# Side-chain replacements in a minibinder against type II secretion system protein I

The target was type II secretion system protein I from Aquisalinus.

Target sequence: MAILSTAIAGALVLMTNQVSAAGDIERRLVAGIVAENVLVEAMASPAPPDLGTETGVEQMGGTDWAWSRVTAETPVESMVRISVDVREEGGEQVIRSLTAFKAVQ

Starting binder: SPEETIYLDVPDDYDGPKVPAILVIRSVDKDTGEVRIRTVIFKVPEDMPMSEAADIAFEILARFMEAEPNATYSAVLEVLDNANQ

Predicted starting complex, target first:
């Protein structure tokens, strides 16, 4: 829990300091919350993650957000990589992306 | 459990613009249960794909795992300004 909160808080502060347009900041913030929710679900699960891709849609802030979560092997057998991309539904541009590494034992 | 921030230079031949990447590493000692959190900040080319940045992040994580093998690891990576304003 604390590890995810620290990384996401740091990212949001840096992005806010570089972006002055309120609408773009809000959009990226909301997409980031979606990405965090999707990632935390996989990180917090006691079950070993299934390799492969899951997709879904989450409505937040008046927008439907399409997300994808890919779980893949790493060179270390006891560890997987989990990557989450979030875009507006119907859009092609990834608005936010997070990657995690999780021990599987 | 101590928390540390480490700024790491990742060597490369790239001399264009770079952006920060933040890798937060959590380890739990298998014998004591002590939790350590280390935040590694490094730079990557501005236009680097996330998958390639994740490969670099994994190499960094692997160094911690090799140095302190009696712990369970997890980590989270975000590359700042990849979705660039």
């Amino acid at each position: 829990m604390a590890i995810l909160s620290t990384a996401i808080a740091g990212a949001l502060v840096l992005m806010t300091n570089q972006v002055s347009a309120a609408g773009d900041i809000e959009r990226r913030l909301v997409a980031g919350i979606v990405a965090e929710n999707v990632l935390v679900e996989a990180m917090a699960s006691p079950a070993p993650p299934d390799l492969g891709t899951e997709t879904g849609v989450e409505q937040m802030g008046g927008t439907d957000w399409a997300w994808s979560r890919v779980t893949a092997e790493t060179p270390v057998e006891s560890m997987v990589r989990i990557s989450v991309d979030v875009r507006e539904e119907g859009g092609e541009q990834v608005i936010r992306s997070l990657t995690a590494f999780k021990a599987v034992q | 459990s101590p928390e540390e921030t480490i700024y790491l230079d990742v060597p490369d031949d790239y001399d264009g613009p770079k952006v920060p990447a933040i890798l937060v590493i959590r380890s739990v000692d298998k014998d004591t249960g002590e939790v350590r959190i280390r935040t590694v900040i490094f730079k990557v080319p501005e236009d680097m794909p996330m998958s390639e940045a994740a490969d670099i992040a994994f190499e960094i994580l692997a160094r911690f795992m090799e140095a302190e093998p009696n712990a369970t690891y997890s980590a989270v990576l975000e590359v700042l300004d990849n979705a660039n304003q």

All structures and outcomes here were predicted computationally, and none has been tested by experiment.

Design 1. The starting binder, as the first baseline, received Ser74 to Met and Glu78 to Phe. Ser74 had grazed target Met43, Phe101 and Lys102, while Glu78 had formed a salt bridge with target Arg96 and rested against Leu98. Predicted affinity turned out essentially unchanged, and the baseline stayed. Met74 packed against target Met43 and Phe78 against Leu98, so added nonpolar contact may have offset the lost bridge.

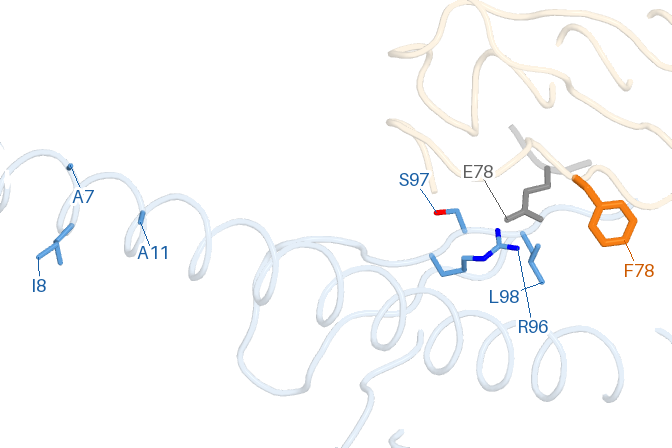
Glu78 to Phe near target Arg96 and Leu98, with the old side chain gray, the new one orange and target residues blue. Only one of the repeated predictions is pictured each time, with dashes for its possible hydrogen bonds; the text follows the consensus of the predictions, so the two can differ.

Design 2. Ala54 to Asp and Leu61 to Tyr altered the binder's helix, where Ala54 had touched target Arg81, and Leu61 target Met79 and Phe101. Predicted binding went down sharply, and the pair was dropped. No reliable complex emerged. Either larger side chain might have crowded this face.

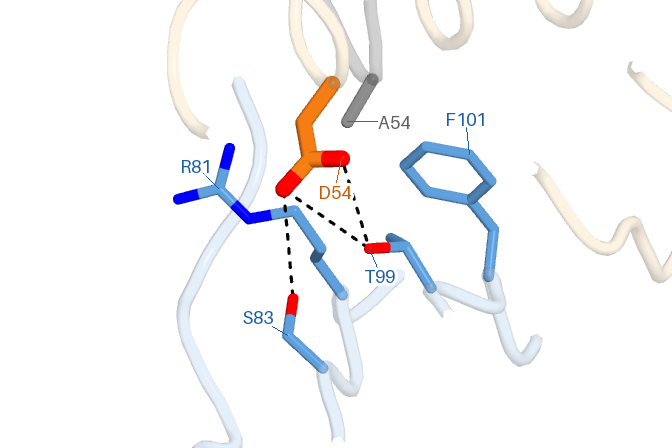
Ala54 to Asp beside target Arg81, Thr99 and Phe101.

Design 3. Gln85 to Ser shortened the binder's last residue, which had only brushed target Arg28. This left the modelled hold about as it was, so the baseline stood. Serine found no lasting contact, but there had been little to lose.

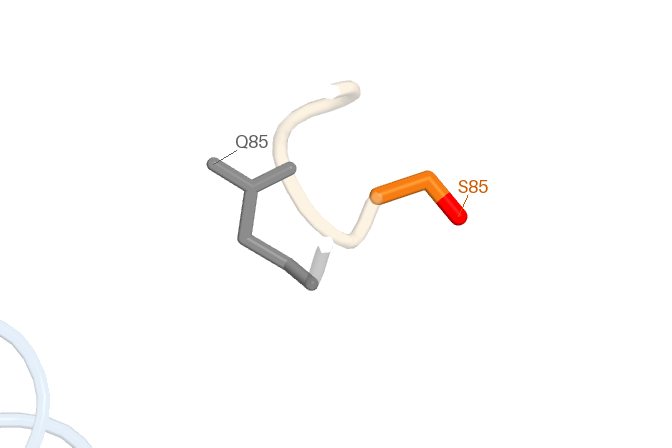
Gln85 to Ser, with the old binder overlaid on the new pose and no target residue in range.

Design 4. Leu77 to Tyr changed a binder strand residue whose backbone hydrogen-bonded to that of target Thr99. Predicted affinity came out similar, and leucine was kept. Tyrosine preserved the bond and added packing against Thr99, while binder Met50 lost touch with target Ser97, perhaps an even trade.

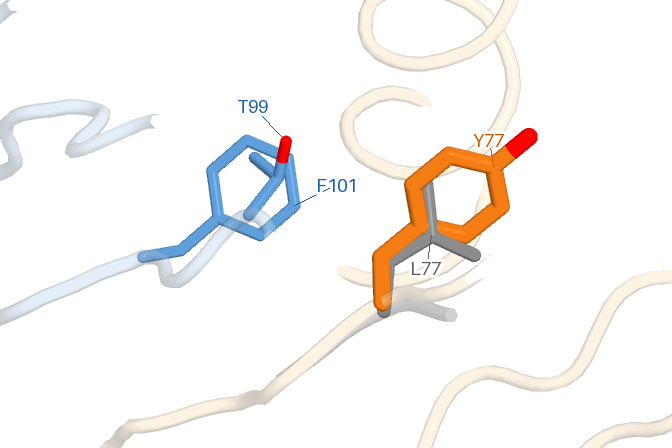
Leu77 to Tyr beside target Thr99 and Phe101.

Design 5. Tyr73 to Met and Ala75 to Asp fell on the same strand, at residues paired through their backbones with target Ala103 and Phe101, respectively. Computed binding fell steeply, and neither was kept. The binder could not be placed with confidence. Aspartate is a poor strand former and may have disturbed the pairing, though losing the tyrosine could also have mattered.

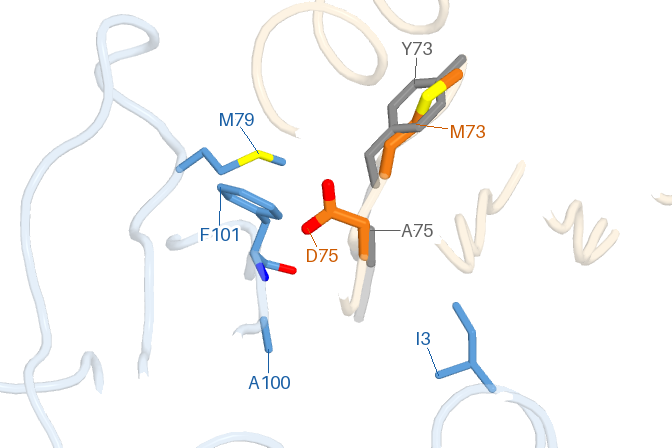
Ala75 to Asp and Tyr73 to Met, overlaid on the baseline pose near target Ile3, Met79, Ala100 and Phe101.

Design 6. Val24 to Trp and Leu80 to Met replaced two binder residues with no steady target contact. The predicted grip remained much the same, as did the baseline. Trp24 reached target Ala7, Met80 reached Leu14 and Gln18, and binder Ile22 also met Leu14. Extra contact with this early stretch of the target apparently counted for little.

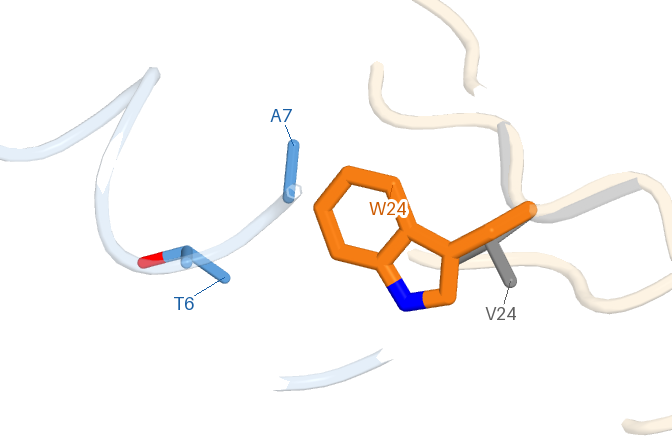
Val24 to Trp near target Thr6 and Ala7, with the old binder overlaid on the new pose.

Design 7. Ile25 to Gln changed a binder strand residue that had no regular contact with the target. Predicted affinity turned out far lower, and the replacement was discarded. The pose became uncertain, which the contacts did not explain. The isoleucine may have supported the binder's own fold.

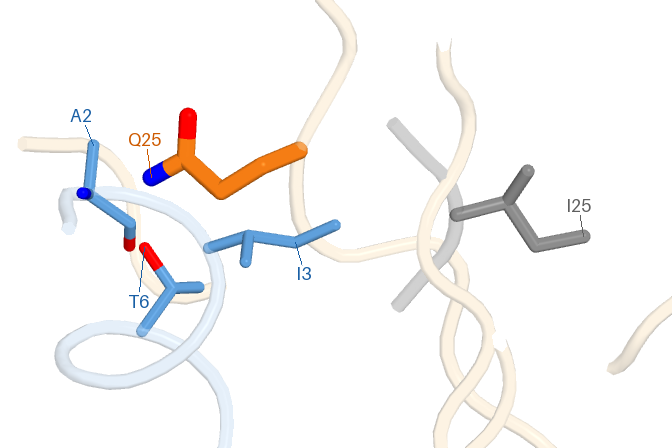
Ile25 to Gln, overlaid on the baseline pose near target Ala2, Ile3 and Thr6.

Design 8. Ala75 to Gln came with Glu78 to Asn. The alanine had paired with the backbone of target Phe101, and the glutamate had engaged target Arg96 and Leu98. Predicted binding dropped heavily, and the baseline stayed. No dependable pose was found. Since design 1 had tolerated losing the salt bridge, suspicion fell on bulk at position 75, although asparagine was not cleared.

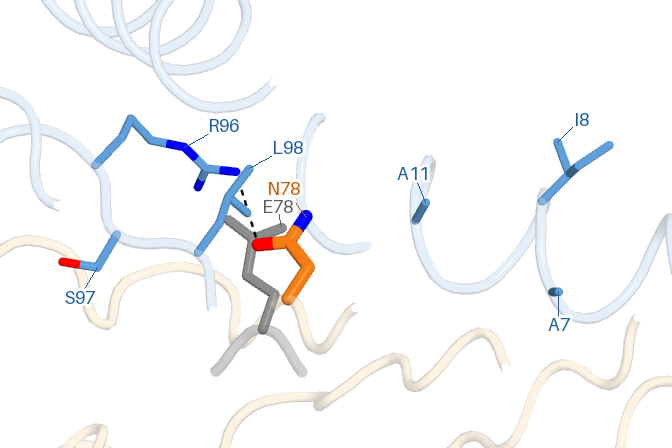
Glu78 to Asn near target Arg96, Ser97 and Leu98.

Design 9. Ala54 to Met was made alone, at the helix position resting on target Arg81. It left the modelled hold much looser and was rejected. Methionine touched target Arg81 and Thr99, but the binder shifted, its Met50 leaving target Ser97 and its Leu80 meeting target Met15. As in design 2, there was probably too little room for more than alanine.

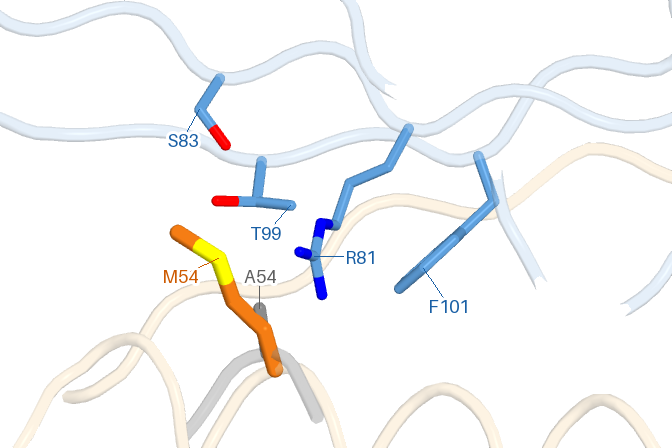
Ala54 to Met beside target Arg81, Ser83, Thr99 and Phe101.

Design 10. Phe58 to Ile was combined with Leu77 to Asn. Phe58 had packed against target Thr74, Pro75, Val76 and Phe101, and Leu77 had paired with the backbone of target Thr99. Computed affinity was much lower, and both were abandoned. The complex could not be modelled reliably. Isoleucine may have failed to cover the ring's broad footprint, or asparagine may have weakened the strand.

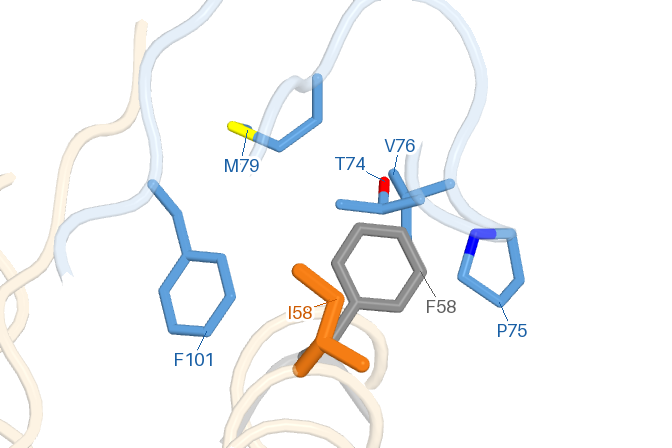
Phe58 to Ile among target Thr74, Pro75, Val76 and Phe101.

Design 11. In the binder, Val76 to Phe accompanied Gln85 to Val. Val76 had lightly touched target Leu39, Thr99 and Ala100, and Gln85 target Arg28. Predicted binding stayed roughly put, and neither was adopted. Phe76 packed against target Leu4, Ile8, Leu39 and Leu98, while Val85 skimmed Gln18. There seemed to be room for a ring, but no evident reward.

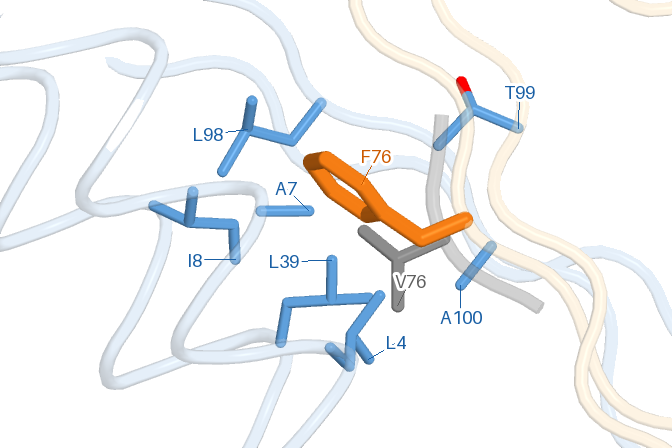
Val76 to Phe among target Leu4, Ile8, Leu39 and Leu98.

Design 12. Thr72 to Asp and Val76 to Thr made the binder strand more polar where it had grazed target Ala103, and Leu39, Thr99 and Ala100, respectively. The expected hold hardly changed, so the baseline remained. Asp72 made no steady contact, and Thr76 still brushed target Thr99 and Ala100. Both positions appeared permissive.

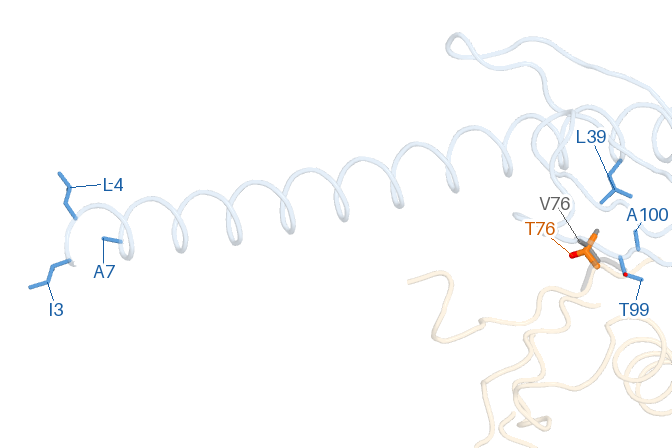
Val76 to Thr near target Leu39, Thr99 and Ala100.

Design 13. Ile37 to Asp was paired with Ala75 to Met. Ile37 had made no lasting target contact, whereas Ala75 had hydrogen-bonded to the backbone of target Phe101. Predicted affinity turned out far lower, and the pair was set aside. No trustworthy pose remained. Every enlargement of Ala75 had now fared badly, suggesting tight space, but always alongside another replacement. Here Asp37 could also have destabilized the fold.

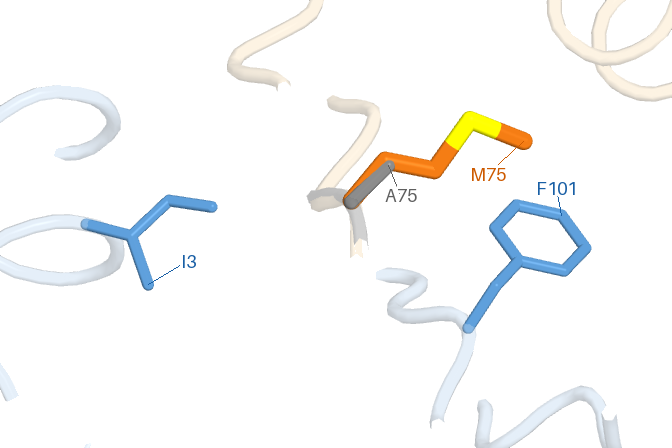
Ala75 to Met near target Ile3 and Phe101.

Design 14. Ala57 to Val added two methyl groups where the binder's helix lay against target Phe101. Modelled binding went down sharply, and alanine stayed. The binder no longer docked convincingly. Branched valine probably crowded the target's ring, and it also suits helices less well.

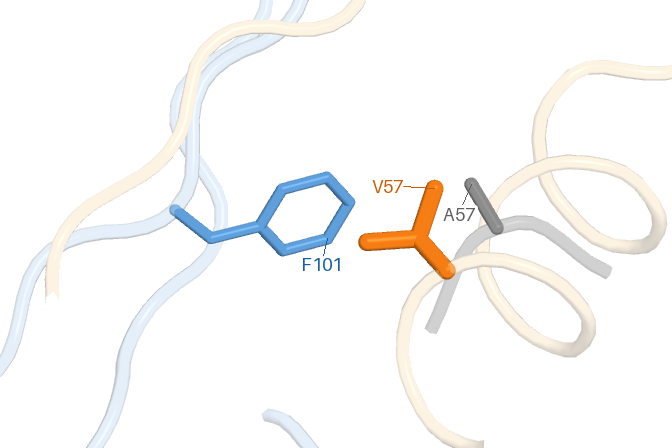
Ala57 to Val beside target Phe101.

Design 15. Glu78 to Asp shortened the binder side chain that had bridged to target Arg96 and packed against Leu98. This left the predicted hold tighter, and the design became the baseline. Aspartate kept both interactions and also touched target Met15. The shorter, less flexible acid may have made the same bridge at a smaller cost in mobility.

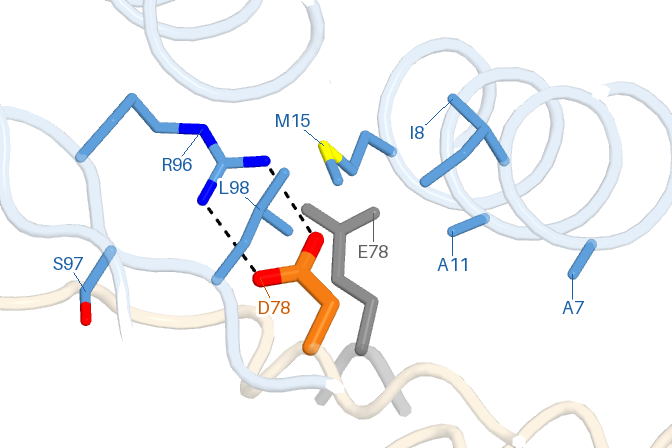
Glu78 to Asp near target Met15, Arg96 and Leu98.

Design 16. Tyr14 to Gly removed a binder loop side chain with no steady target contact. Predicted affinity was about level with the new baseline, which stayed. Glycine made no lasting contact either. The pose shifted and binder Arg26 left target Ile3, suggesting that this contact was dispensable.

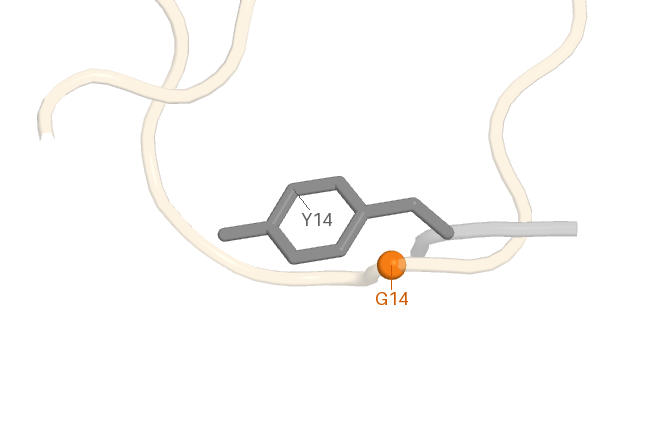
Tyr14 to Gly, with no target residue near enough to draw.

Design 17. Asn84 to Leu replaced a binder tail residue that had packed against target Gln93 and hydrogen-bonded to it. Computed binding barely moved, and asparagine was retained. The binder shifted, leucine only grazed target Arg28, and binder Arg26 again lost target Ile3. The exposed hydrogen bond had probably been worth little.

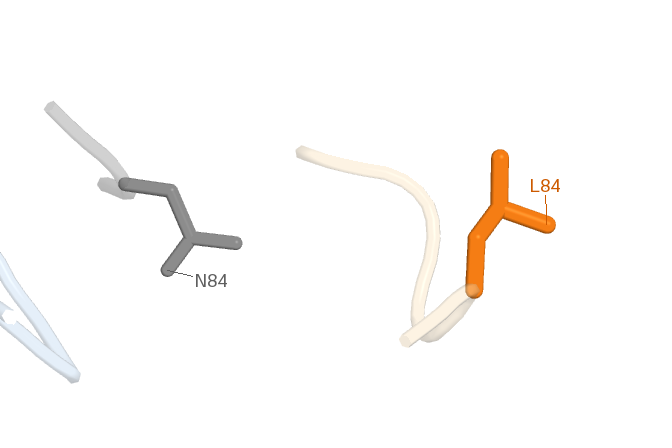
Asn84 to Leu, with the old binder overlaid on the new pose and no target residue in range.

Design 18. Phe58 to His came with Asp78 to Glu, restoring the original acid. Phe58 had covered target Thr74, Pro75, Val76 and Phe101, and Asp78 had contacted target Met15, Arg96 and Leu98. The predicted grip became much looser, and the baseline stood. His58 lost target Val76 and Glu78 lost Met15, although binder Ala54 regained contact with target Arg81. Undoing design 15 presumably explained part of the drop, and the smaller, more polar ring may have explained the rest.

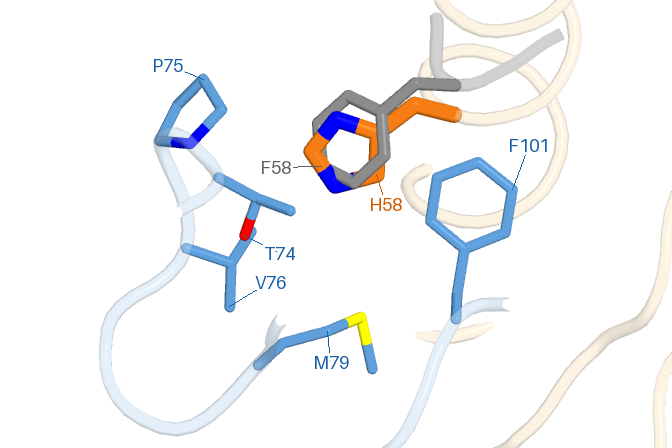
Phe58 to His among target Thr74, Pro75, Val76 and Phe101.

Design 19. Arg63 to Glu was combined with Leu80 to Pro. Arg63, in the binder's helix, had no steady target contact, and Leu80, in a loop, had rested on target Gln18. Predicted affinity turned out far higher, and both were carried forward. Glu63 still made no regular contact, but the Pro80 backbone hydrogen-bonded to target Arg28. Binder Gln85 now packed against and hydrogen-bonded to target Arg96, and binder Ala54 met Arg81 again. Proline may have stiffened the tail into a useful path, though its effect was not separated from that of the charge reversal.

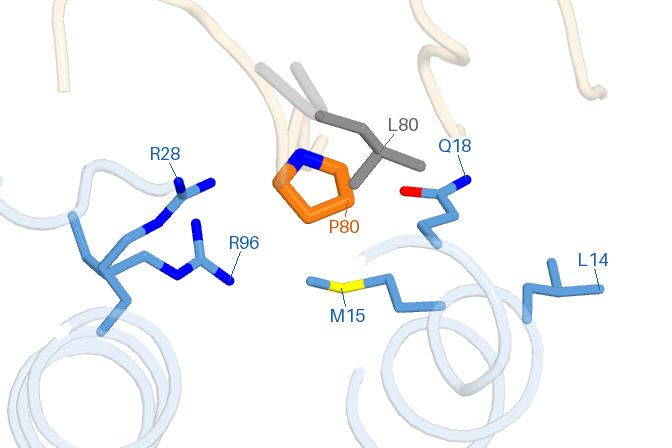
Leu80 to Pro near target Gln18, Arg28 and Arg96.

Design 19 was the best overall, carrying Arg63 to Glu, Glu78 to Asp and Leu80 to Pro. Its modelled interface was confident and its predicted binding far stronger than the starting binder's.

Final binder: SPEETIYLDVPDDYDGPKVPAILVIRSVDKDTGEVRIRTVIFKVPEDMPMSEAADIAFEILAEFMEAEPNATYSAVLDVPDNANQ

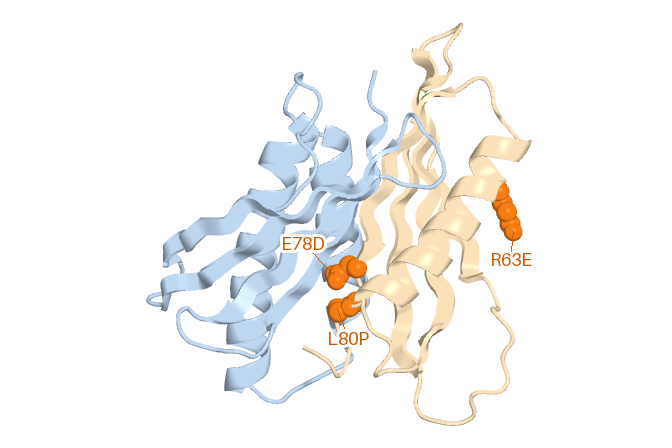
The final complex, with the target pale blue, the binder pale orange and the replaced side chains as orange spheres.

The predictions favored a binder that paired a strand with the target's and laid a helix closely alongside. Binder Tyr73, Ala75 and Leu77 made backbone bonds to target Ala103, Phe101 and Thr99. On the helix, Phe58 covered the target's Thr74 to Val76 loop and Phe101, with nonpolar support from binder Met50, Leu61 and Met65, while Asp55 bridged to target Arg81. Binder positions 54 and 57, and probably 75, wanted a side chain as small as alanine. Aspartate was preferred at 78, facing target Arg96, and Pro80 together with Glu63 accompanied a tail anchored on target Arg28 and Arg96.

The predictions argued against enlarging those alanines or making binder Ile25 polar and, less certainly, against replacing Phe58. Larger side chains at binder positions 24, 74, 76 and 77 added contacts without improving predicted binding.